# Designing a minibinder against the UPF0179 protein B9Q04_12550

The target is B9Q04_12550, a UPF0179 family protein from Candidatus Marsarchaeota, and the sequence used here may be just one domain of it.

Target sequence: MIKQDTSNSMDVNTRSEPKKLITLVPTHLAKQGYDFVFRADAGPECETCRVRTVCLTNLEVGVRYTVKQVKNAEHYCALVDSKAKVVEVEKARFKISMEKQKYIPSATIKYTPVQCDWRFCKNYIYCVDNGLTEGVKVKLEEEGGDVDCPRGFRLIFVDVSQ

The site includes a target loop running from D117 to K122, with the aromatic W118 and F120, followed by helical I125 and Y126. It also takes in the target's P26, H28, L29, K31 and E45, and the stretch from A78 to S82.

The starting binder is a helical, 90-residue miniprotein that meets this surface with helices 2, 3 and 4.

Starting sequence: MKTYKERLEEIYEAAEAGDLERVQDLMNEFIEIYEDDPSLTPEQKRIQRAMFYFAADYIYEAFNYGANGAIAEEARKGLVEKARKLLALA

The predicted pose of the binder on its target:
């Protein structure tokens, strides 16, 4: 697995060069600015995939990324039964939804997902399927505003760190 | 009780029409029943997983950024295509 150079200082003189973060995303999502959470366990179809190494080994599981640049290379992805494009990505801030009454600025909490079974919802990737495991500790960074929840939960967006 | 094929027909028609709220309702009903259905063949399971992927993307993009945006439109077309493939296998 290729490790990302995540140095917070731009010590660029004699350091190892930052590795480009390259993966594949479905072609219809291969747009600059597209956000996703990387999940390496994509399915058994990936075990025989010719681009498996590029697709799965450069990124960290559970980390959110943003598409920075789209490359022209396309490959068939059996997982989504469609074409996928090679993209360069960069780390994005981790954003979740949480119940408003549970938010305390700068607190470290044990993460609990919103108890919602509406899998096809515009907010699901923030409320439930956000890459965090229930019970992990997260630090609450910035409150990002009210979530428009069609199921009536009183939620806010929160930037978090582990 | 609606059949697997009847539910796919409804999803196909709603997605083709761009009926976003109906797609959302139909997909949430569908996944509850069929996500773990052991009677589906490996090919059906693979295409169905792809349908779920495009439906999730369509719903996310259309509700957050507008149904006429390029990403939402491509996701909708992907959803239509996978529903059609599943209907052909059903």
């Amino acid at each position: 697995m290729i490790k990302q150079d995540t140095s917070n200082s731009m010590d660029v003189n004699t350091r190892s060069e930052p590795k480009k973060l390259i993966t594949l995303v479905p072609t219809h999502l291969a747009k600059q600015g597209y956000d996703f959470v990387f999940r390496a366990d994509a399915g058994p179809e990936c075990e025989t995939c010719r681009v498996r190494t590029v697709c799965l080994t450069n990124l960290e599981v559970g980390v959110r990324y943003t598409v920075k640049q789209v490359k022209n290379a396309e490959h068939y992805c059996a997982l989504v039964d469609s074409k996928a494009k090679v993209v360069e990505v960069e780390k994005a801030r981790f954003k979740i939804s949480m119940e408003k009454q549970k938010y305390i600025p700068s607190a470290t909490i044990k993460y609990t997902p919103v108890q919602c079974d509406w899998r096809f919802c515009k907010n699901y990737i923030y409320c439930v399927d956000n890459g965090l495991t229930e019970g992990v500790k997260v630090k609450l960074e910035e409150e990002g505003g009210d979530v428009d929840c069609p199921r009536g939960f009183r939620l806010i967006f929160v930037d978090v760190s582990q | 009780m609606k059949t697997y094929k009847e539910r796919l027909e409804e999803i196909y028609e709603a997605a083709e029409a761009g009926d976003l709220e109906r797609v959302q309702d139909l997909m949430n009903e569908f996944i509850e029943i069929y996500e773990d259905d052991p009677s589906l063949t490996p090919e059906q399971k693979r295409i169905q997983r792809a349908m779920f992927y495009f439906a999730a993307d369509y719903i996310y993009e259309a509700f957050n950024y507008g149904a006429n945006g390029a990403i939402a439109e491509e996701a909708r077309k992907g959803l239509v295509e996978k529903a059609r493939k599943l209907l052909a296998l059903a």

Every structure and every effect on binding described here comes from computation, not from an experiment.

## Contacts across the site

The first design, E35L+I47V, has lower predicted affinity than the start. On binder helix 2, E35 forms a salt bridge with the target's R119, which leucine only grazes. On helix 3, I47 rests against the target's D81, and the shorter valine makes no lasting contact. The binder's E32 also ends up near the like-charged target residue D117. Either substitution could be responsible, and neither is kept.

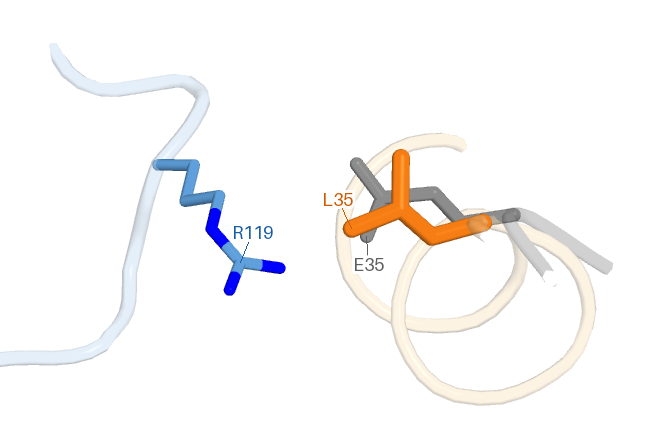
E35L beside the target's R119, with the old side chain in gray, the new one in orange and target residues in blue. Dashes in these pictures mark polar contacts in a single prediction; the text goes by what most predictions agree on, which may be fewer bonds.

With I71S+K82E on helix 4, computed binding goes down sharply. Originally, I71 lies against the target's K31, while K82 forms a salt bridge and a backbone hydrogen bond with the target's D81. The variant cannot be placed on the target with confidence, so its contacts are unknown. Repulsion between the new glutamate and D81 is a reasonable guess, although the serine may contribute.

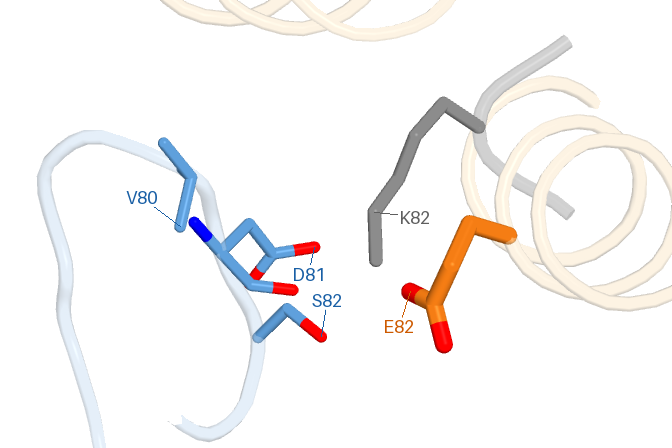
K82E laid onto the earlier design's pose, near the target's V80, D81 and S82.

Y53S+Y60F, both on helix 3, leaves predicted affinity about the same. Serine gives up the contact that Y53 makes with the target's V80. Phenylalanine still lies against the target's K122 and I125, but loses the packing and hydrogen bond that Y60 has with the target's Y126. These contacts may be dispensable, or one substitution may offset the other. The start remains the best design so far.

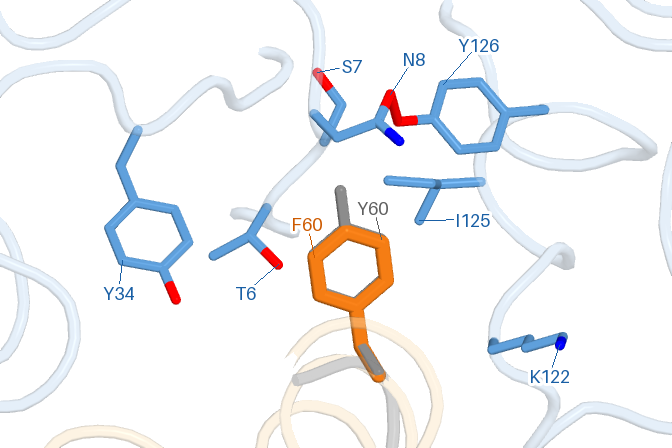
Y60F with nearby target residues, including K122, I125 and Y126.

Y53L alone is predicted to boost binding. Leucine touches the target's V80 just as tyrosine does, so the contacts do not explain the gain. Perhaps a compact aliphatic side chain fits this space more easily than a long, polar-tipped ring. L53 is carried forward.

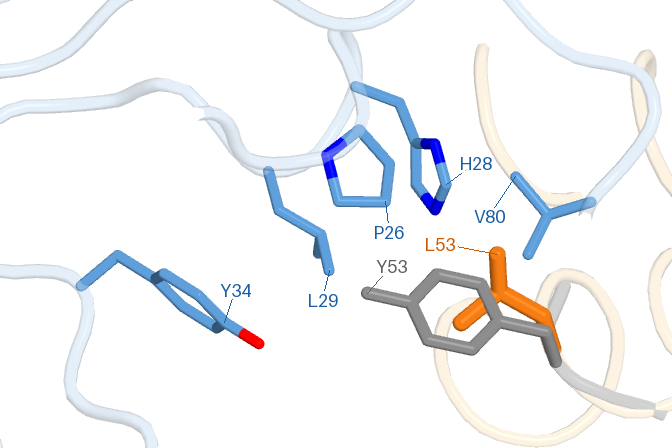
Y53L among the target's P26, H28, L29, Y34 and V80.

Adding R46P+I71V makes computed binding go up. On helix 3, R46 contacts the target's E45, hydrogen-bonds to its Y76 and forms a salt bridge with its D81. Proline gives up those polar interactions and sits against E45 and V80 of the target, while V71 keeps the contact with target K31. The binder's R49 gains a hydrogen bond to the target's L79 backbone, which suggests that helix 3 settles more snugly, though neither substitution can be credited alone.

Both are carried forward. In this new best design so far, the binder's L53 lies against the target's P26 and H28.

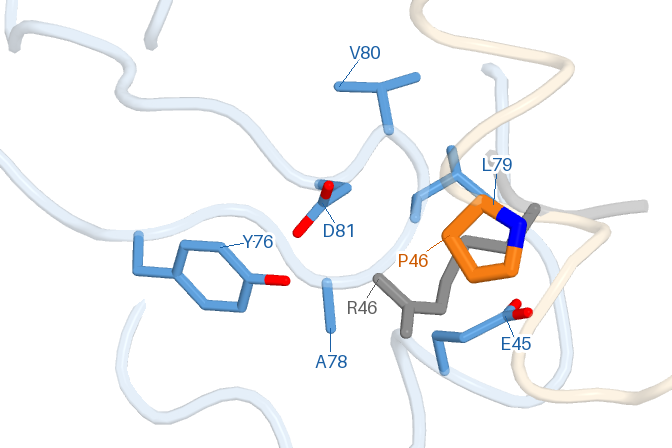
R46P near the target's E45, Y76 and A78 through D81.

## The target loop around F120

Q24K, on helix 2, is expected to be a much weaker binder than the best design so far. Glutamine lies against the target's W118 and hydrogen-bonds to the backbone of its F120, whereas lysine holds no stable contact. The binder's N28 also lets go of W118, and its I59 of the target's C121. The neutral amide seems to help position a loop that a flexible, charged side chain cannot hold.

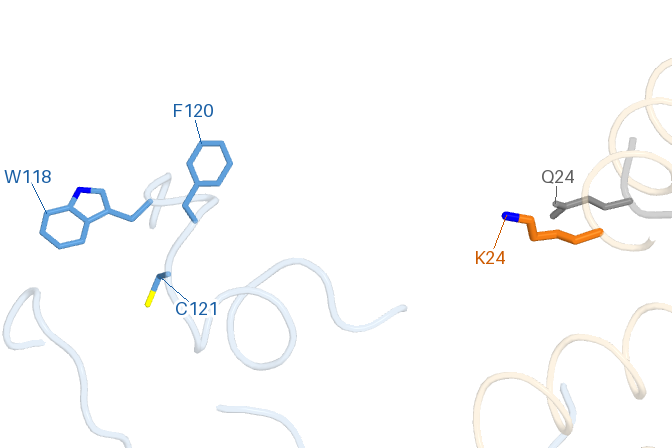
Q24K beside the target's W118, F120 and C121.

For F52G+L53R, on helix 3, predicted affinity is far lower. F52 is one of several binder residues enclosing the target's F120, and glycine hardly reaches that ring. Arginine at 53 exchanges the target's P26 and H28 for V80. Lost hydrophobic packing at either position could explain the result, and glycine may also loosen the helix.

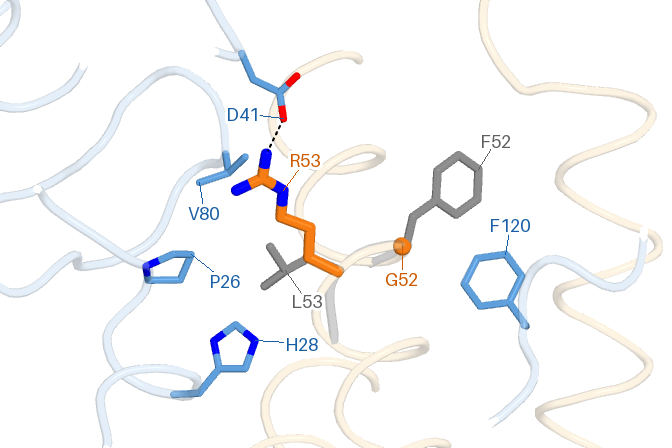
F52G+L53R with the target's P26, H28, D41, V80 and F120.

Q24L+F52L is predicted to diminish binding greatly. Neither leucine stays in contact with the target, so Q24's hold on target W118 and F120 disappears along with F52's packing on F120. The binder's N28 also loses its hydrogen bond to the target's R119 backbone. Leucine's side chain cannot form hydrogen bonds and is smaller than phenylalanine's, so hydrophobicity alone appears insufficient for this pair of positions.

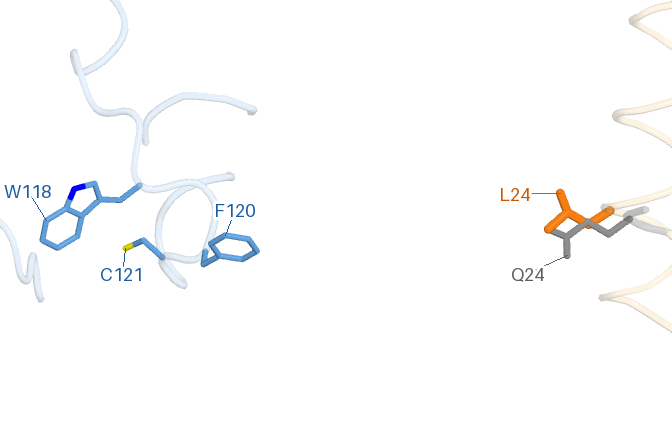
Q24L next to the target's W118, F120 and C121.

Computed binding drops steeply with F63R on helix 3. Arginine still touches the target's K122, as phenylalanine does, but it brings a positive charge up to a lysine. The binder's Q24 and N28 lose their hydrogen bonds to the backbone of target F120 and R119, respectively. One reading is that repulsion nudges the whole loop out of place.

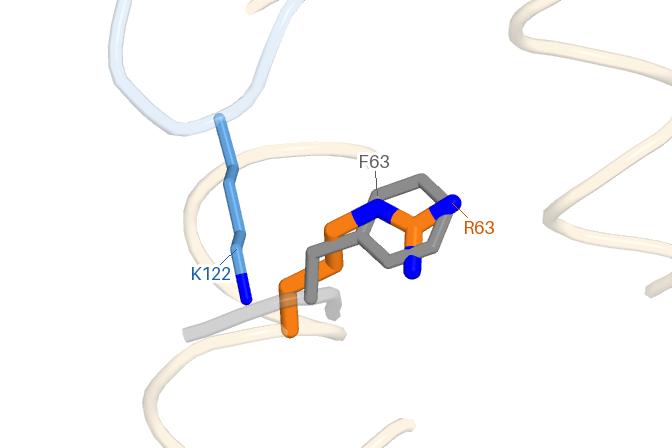
F63R beside the target's K122.

M27Y, on helix 2, gives a much lower predicted affinity. Methionine nestles against the target's F120, but tyrosine makes no persistent contact, and the binder's Q24 and N28 both lose the target's W118. A flexible methionine can mould itself around a ring, whereas the rigid tyrosine probably crowds the space that F120 needs.

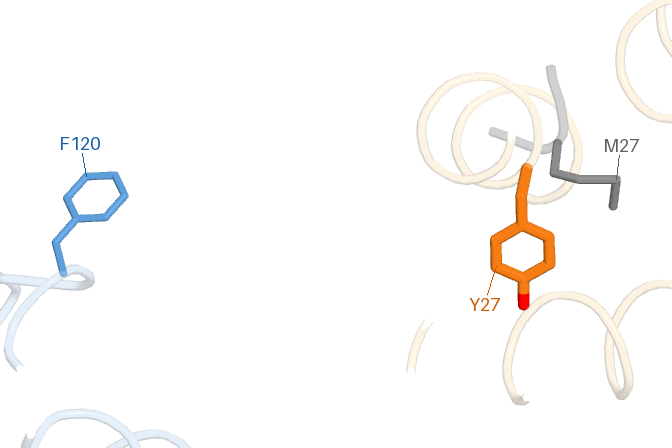
M27Y beside the target's F120.

The I59K design is expected to be a far weaker binder. From helix 3, isoleucine contacts the target's F120 and C121. Lysine keeps hold of neither, the binder shifts on the target, and its Q24 and M27 lose their contacts with the loop. The likely cause is the cost of putting a charge into a hydrophobic pocket.

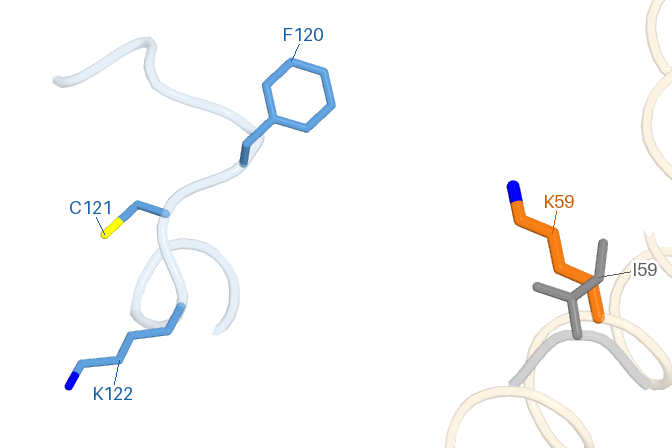
I59K near the target's F120, C121 and K122.

## The target's K122 and the adjoining helix

Y60N+E74I is predicted to diminish binding substantially. Tyrosine spans the target's K122, I125 and Y126, while the small asparagine reaches only K122. The binder's N64 also loses its hydrogen bond to the backbone of that lysine. On helix 4, E74 lies against the target's H28, which isoleucine merely brushes. Contact shrinks in both places, so the blame cannot be assigned to one.

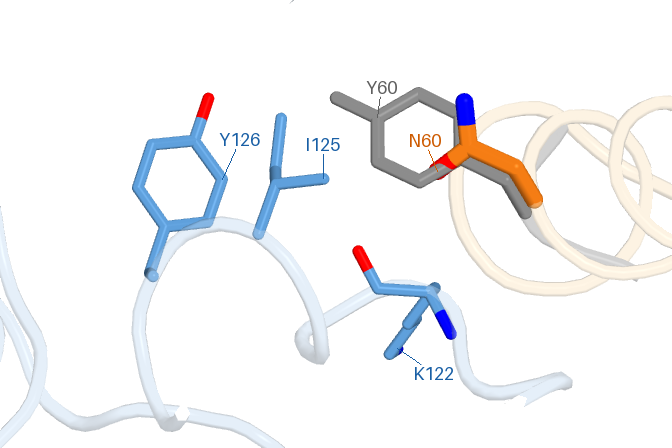
Y60N with the target's K122, I125 and Y126.

With D25R+N64D, predicted affinity is much lower. D25, on helix 2, only skims the target's W118, and arginine finds no regular partner. N64, on helix 3, touches the target's K122 and hydrogen-bonds to its backbone, but aspartate does neither, despite its complementary charge. Losing the amide as a hydrogen bond donor may be the problem, although R25 adds a positive charge near an already basic loop.

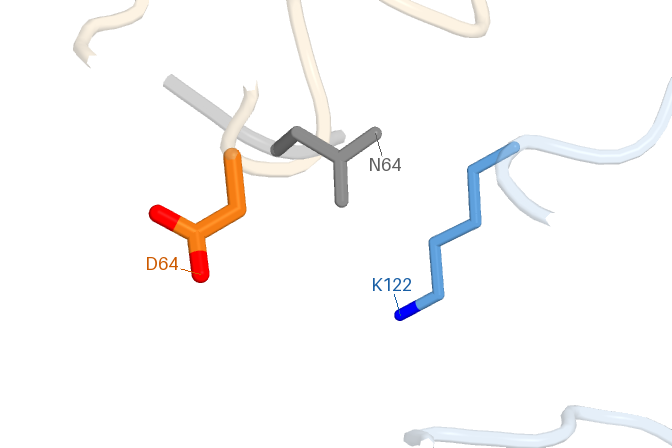
N64D beside the target's K122.

Computed binding goes down with Y60H. Histidine keeps the packing on the target's I125 and Y126, but loses the hydrogen bond to Y126, and it hydrogen-bonds to the target's K122 backbone instead of packing on that residue. The phenylalanine in Y53S+Y60F also lacks the Y126 bond, with no net cost in that pairing. Histidine's smaller, more polar ring is therefore a likelier explanation than the missing bond.

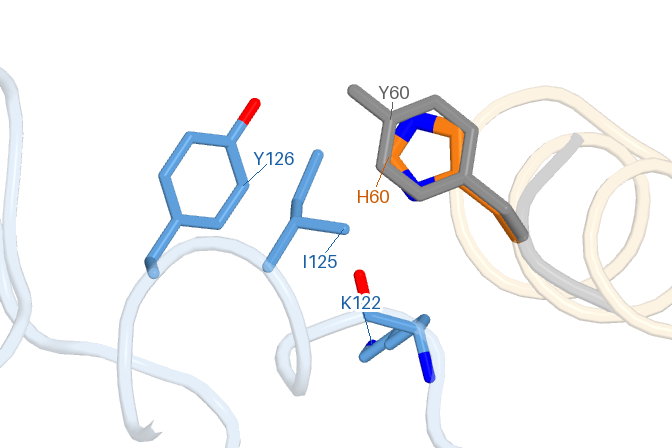
Y60H against the target's K122, I125 and Y126.

## Binder helix 3 and the target's H28 and V80

R49I+A56F is expected to make a much weaker binder. R49 forms a salt bridge with the target's E45, hydrogen-bonds to its L79 backbone and lies along its L79 and V80. Isoleucine retains only V80. Phenylalanine at 56 keeps alanine's contact with target F120 and adds I125, but the binder's N64 loses its hydrogen bond to target K122. Lost polar interactions, crowding by the new ring, or both may outweigh the added packing.

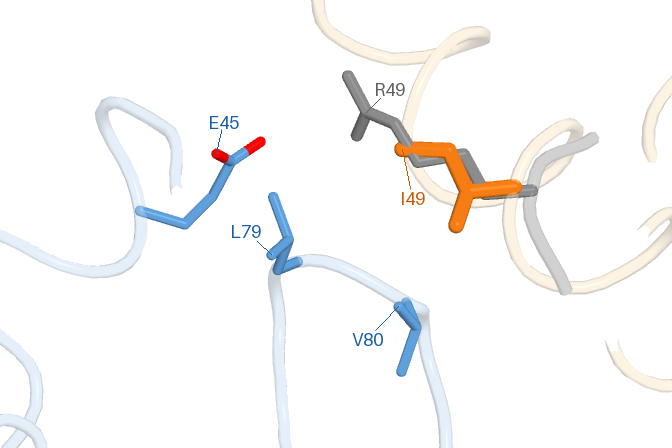
R49I near the target's E45, L79 and V80.

L53Y, which restores the original residue, makes computed binding fall a long way. Tyrosine touches the target's V80 and even gains a hydrogen bond to its D41, but abandons leucine's contacts with target P26 and H28. This agrees with the earlier Y53L result and suggests that fit matters more here than an extra hydrogen bond.

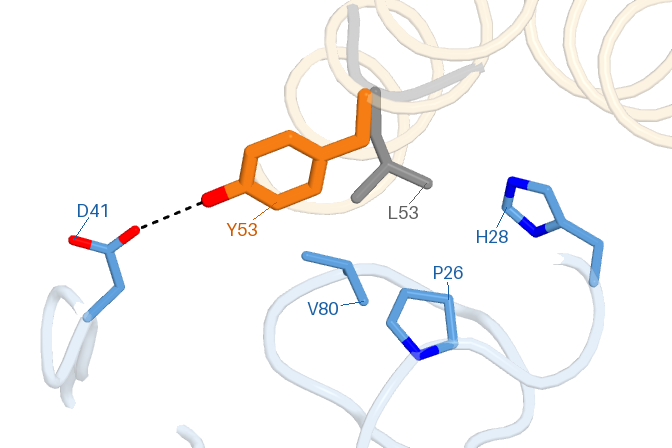
L53Y among the target's P26, H28, D41 and V80.

Predicted affinity is lower for L53M+I59Y. Methionine preserves the contacts with the target's P26 and H28 and adds V80. Tyrosine at 59 loses isoleucine's hold on the target's F120 and C121, and the binder's Q24 and N28 lose their hydrogen bonds to the loop backbone. This points toward excess bulk at 59, though the pair does not prove it.

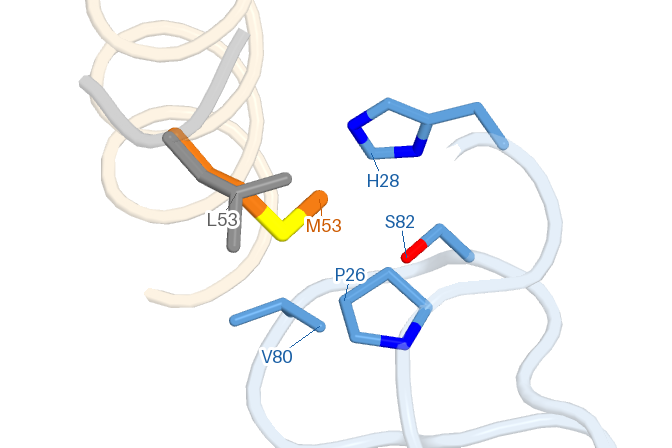
L53M with the target's P26, H28, V80 and S82.

F54M is predicted to diminish binding severely. Phenylalanine lies against the target's H28, and with methionine no reliable placement of the binder emerges. A flat, rigid ring may be needed against the histidine or to support the binder's own fold, but there are no trustworthy contacts to settle the question.

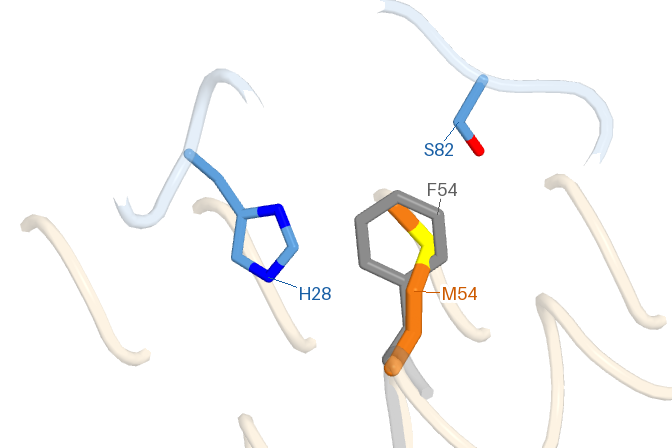
F54M laid onto the earlier design's pose, near the target's H28 and S82.

## The whole interface

The best design overall is R46P+Y53L+I71V. Its predicted affinity is far higher than that of the start, and its interface is modelled with confidence.

Final sequence: MKTYKERLEEIYEAAEAGDLERVQDLMNEFIEIYEDDPSLTPEQKPIQRAMFLFAADYIYEAFNYGANGAVAEEARKGLVEKARKLLALA

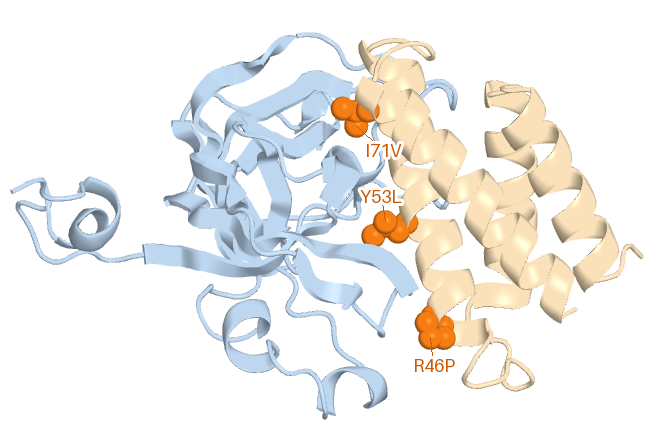
The final complex, with the target in pale blue, the binder in pale orange and the side chains that differ from the start as orange spheres.

The predictions favor a close-fitting hydrophobic pocket for the target's F120, lined by the binder's M27, I31, F52, A55, A56 and I59. At its rim, they favor the neutral amides Q24, N28 and N64, which hydrogen-bond to the loop backbone. Large aromatic side chains at binder positions 60 and 63 suit the target's K122, with 60 also covering I125 and Y126.

Against the target's H28, the predictions favor a compact leucine at binder position 53 and phenylalanine at 54. P46 and V71 are favored as a pair. The binder's E35, R49 and K82 complement the target's R119, E45 and D81 and look worth keeping, although each is replaced only alongside another substitution.

The changes to avoid, by these predictions, are positive charge at binder positions 24, 59 or 63, tyrosine at 27 or 53, a smaller polar residue at 60, and loss of the ring at 54.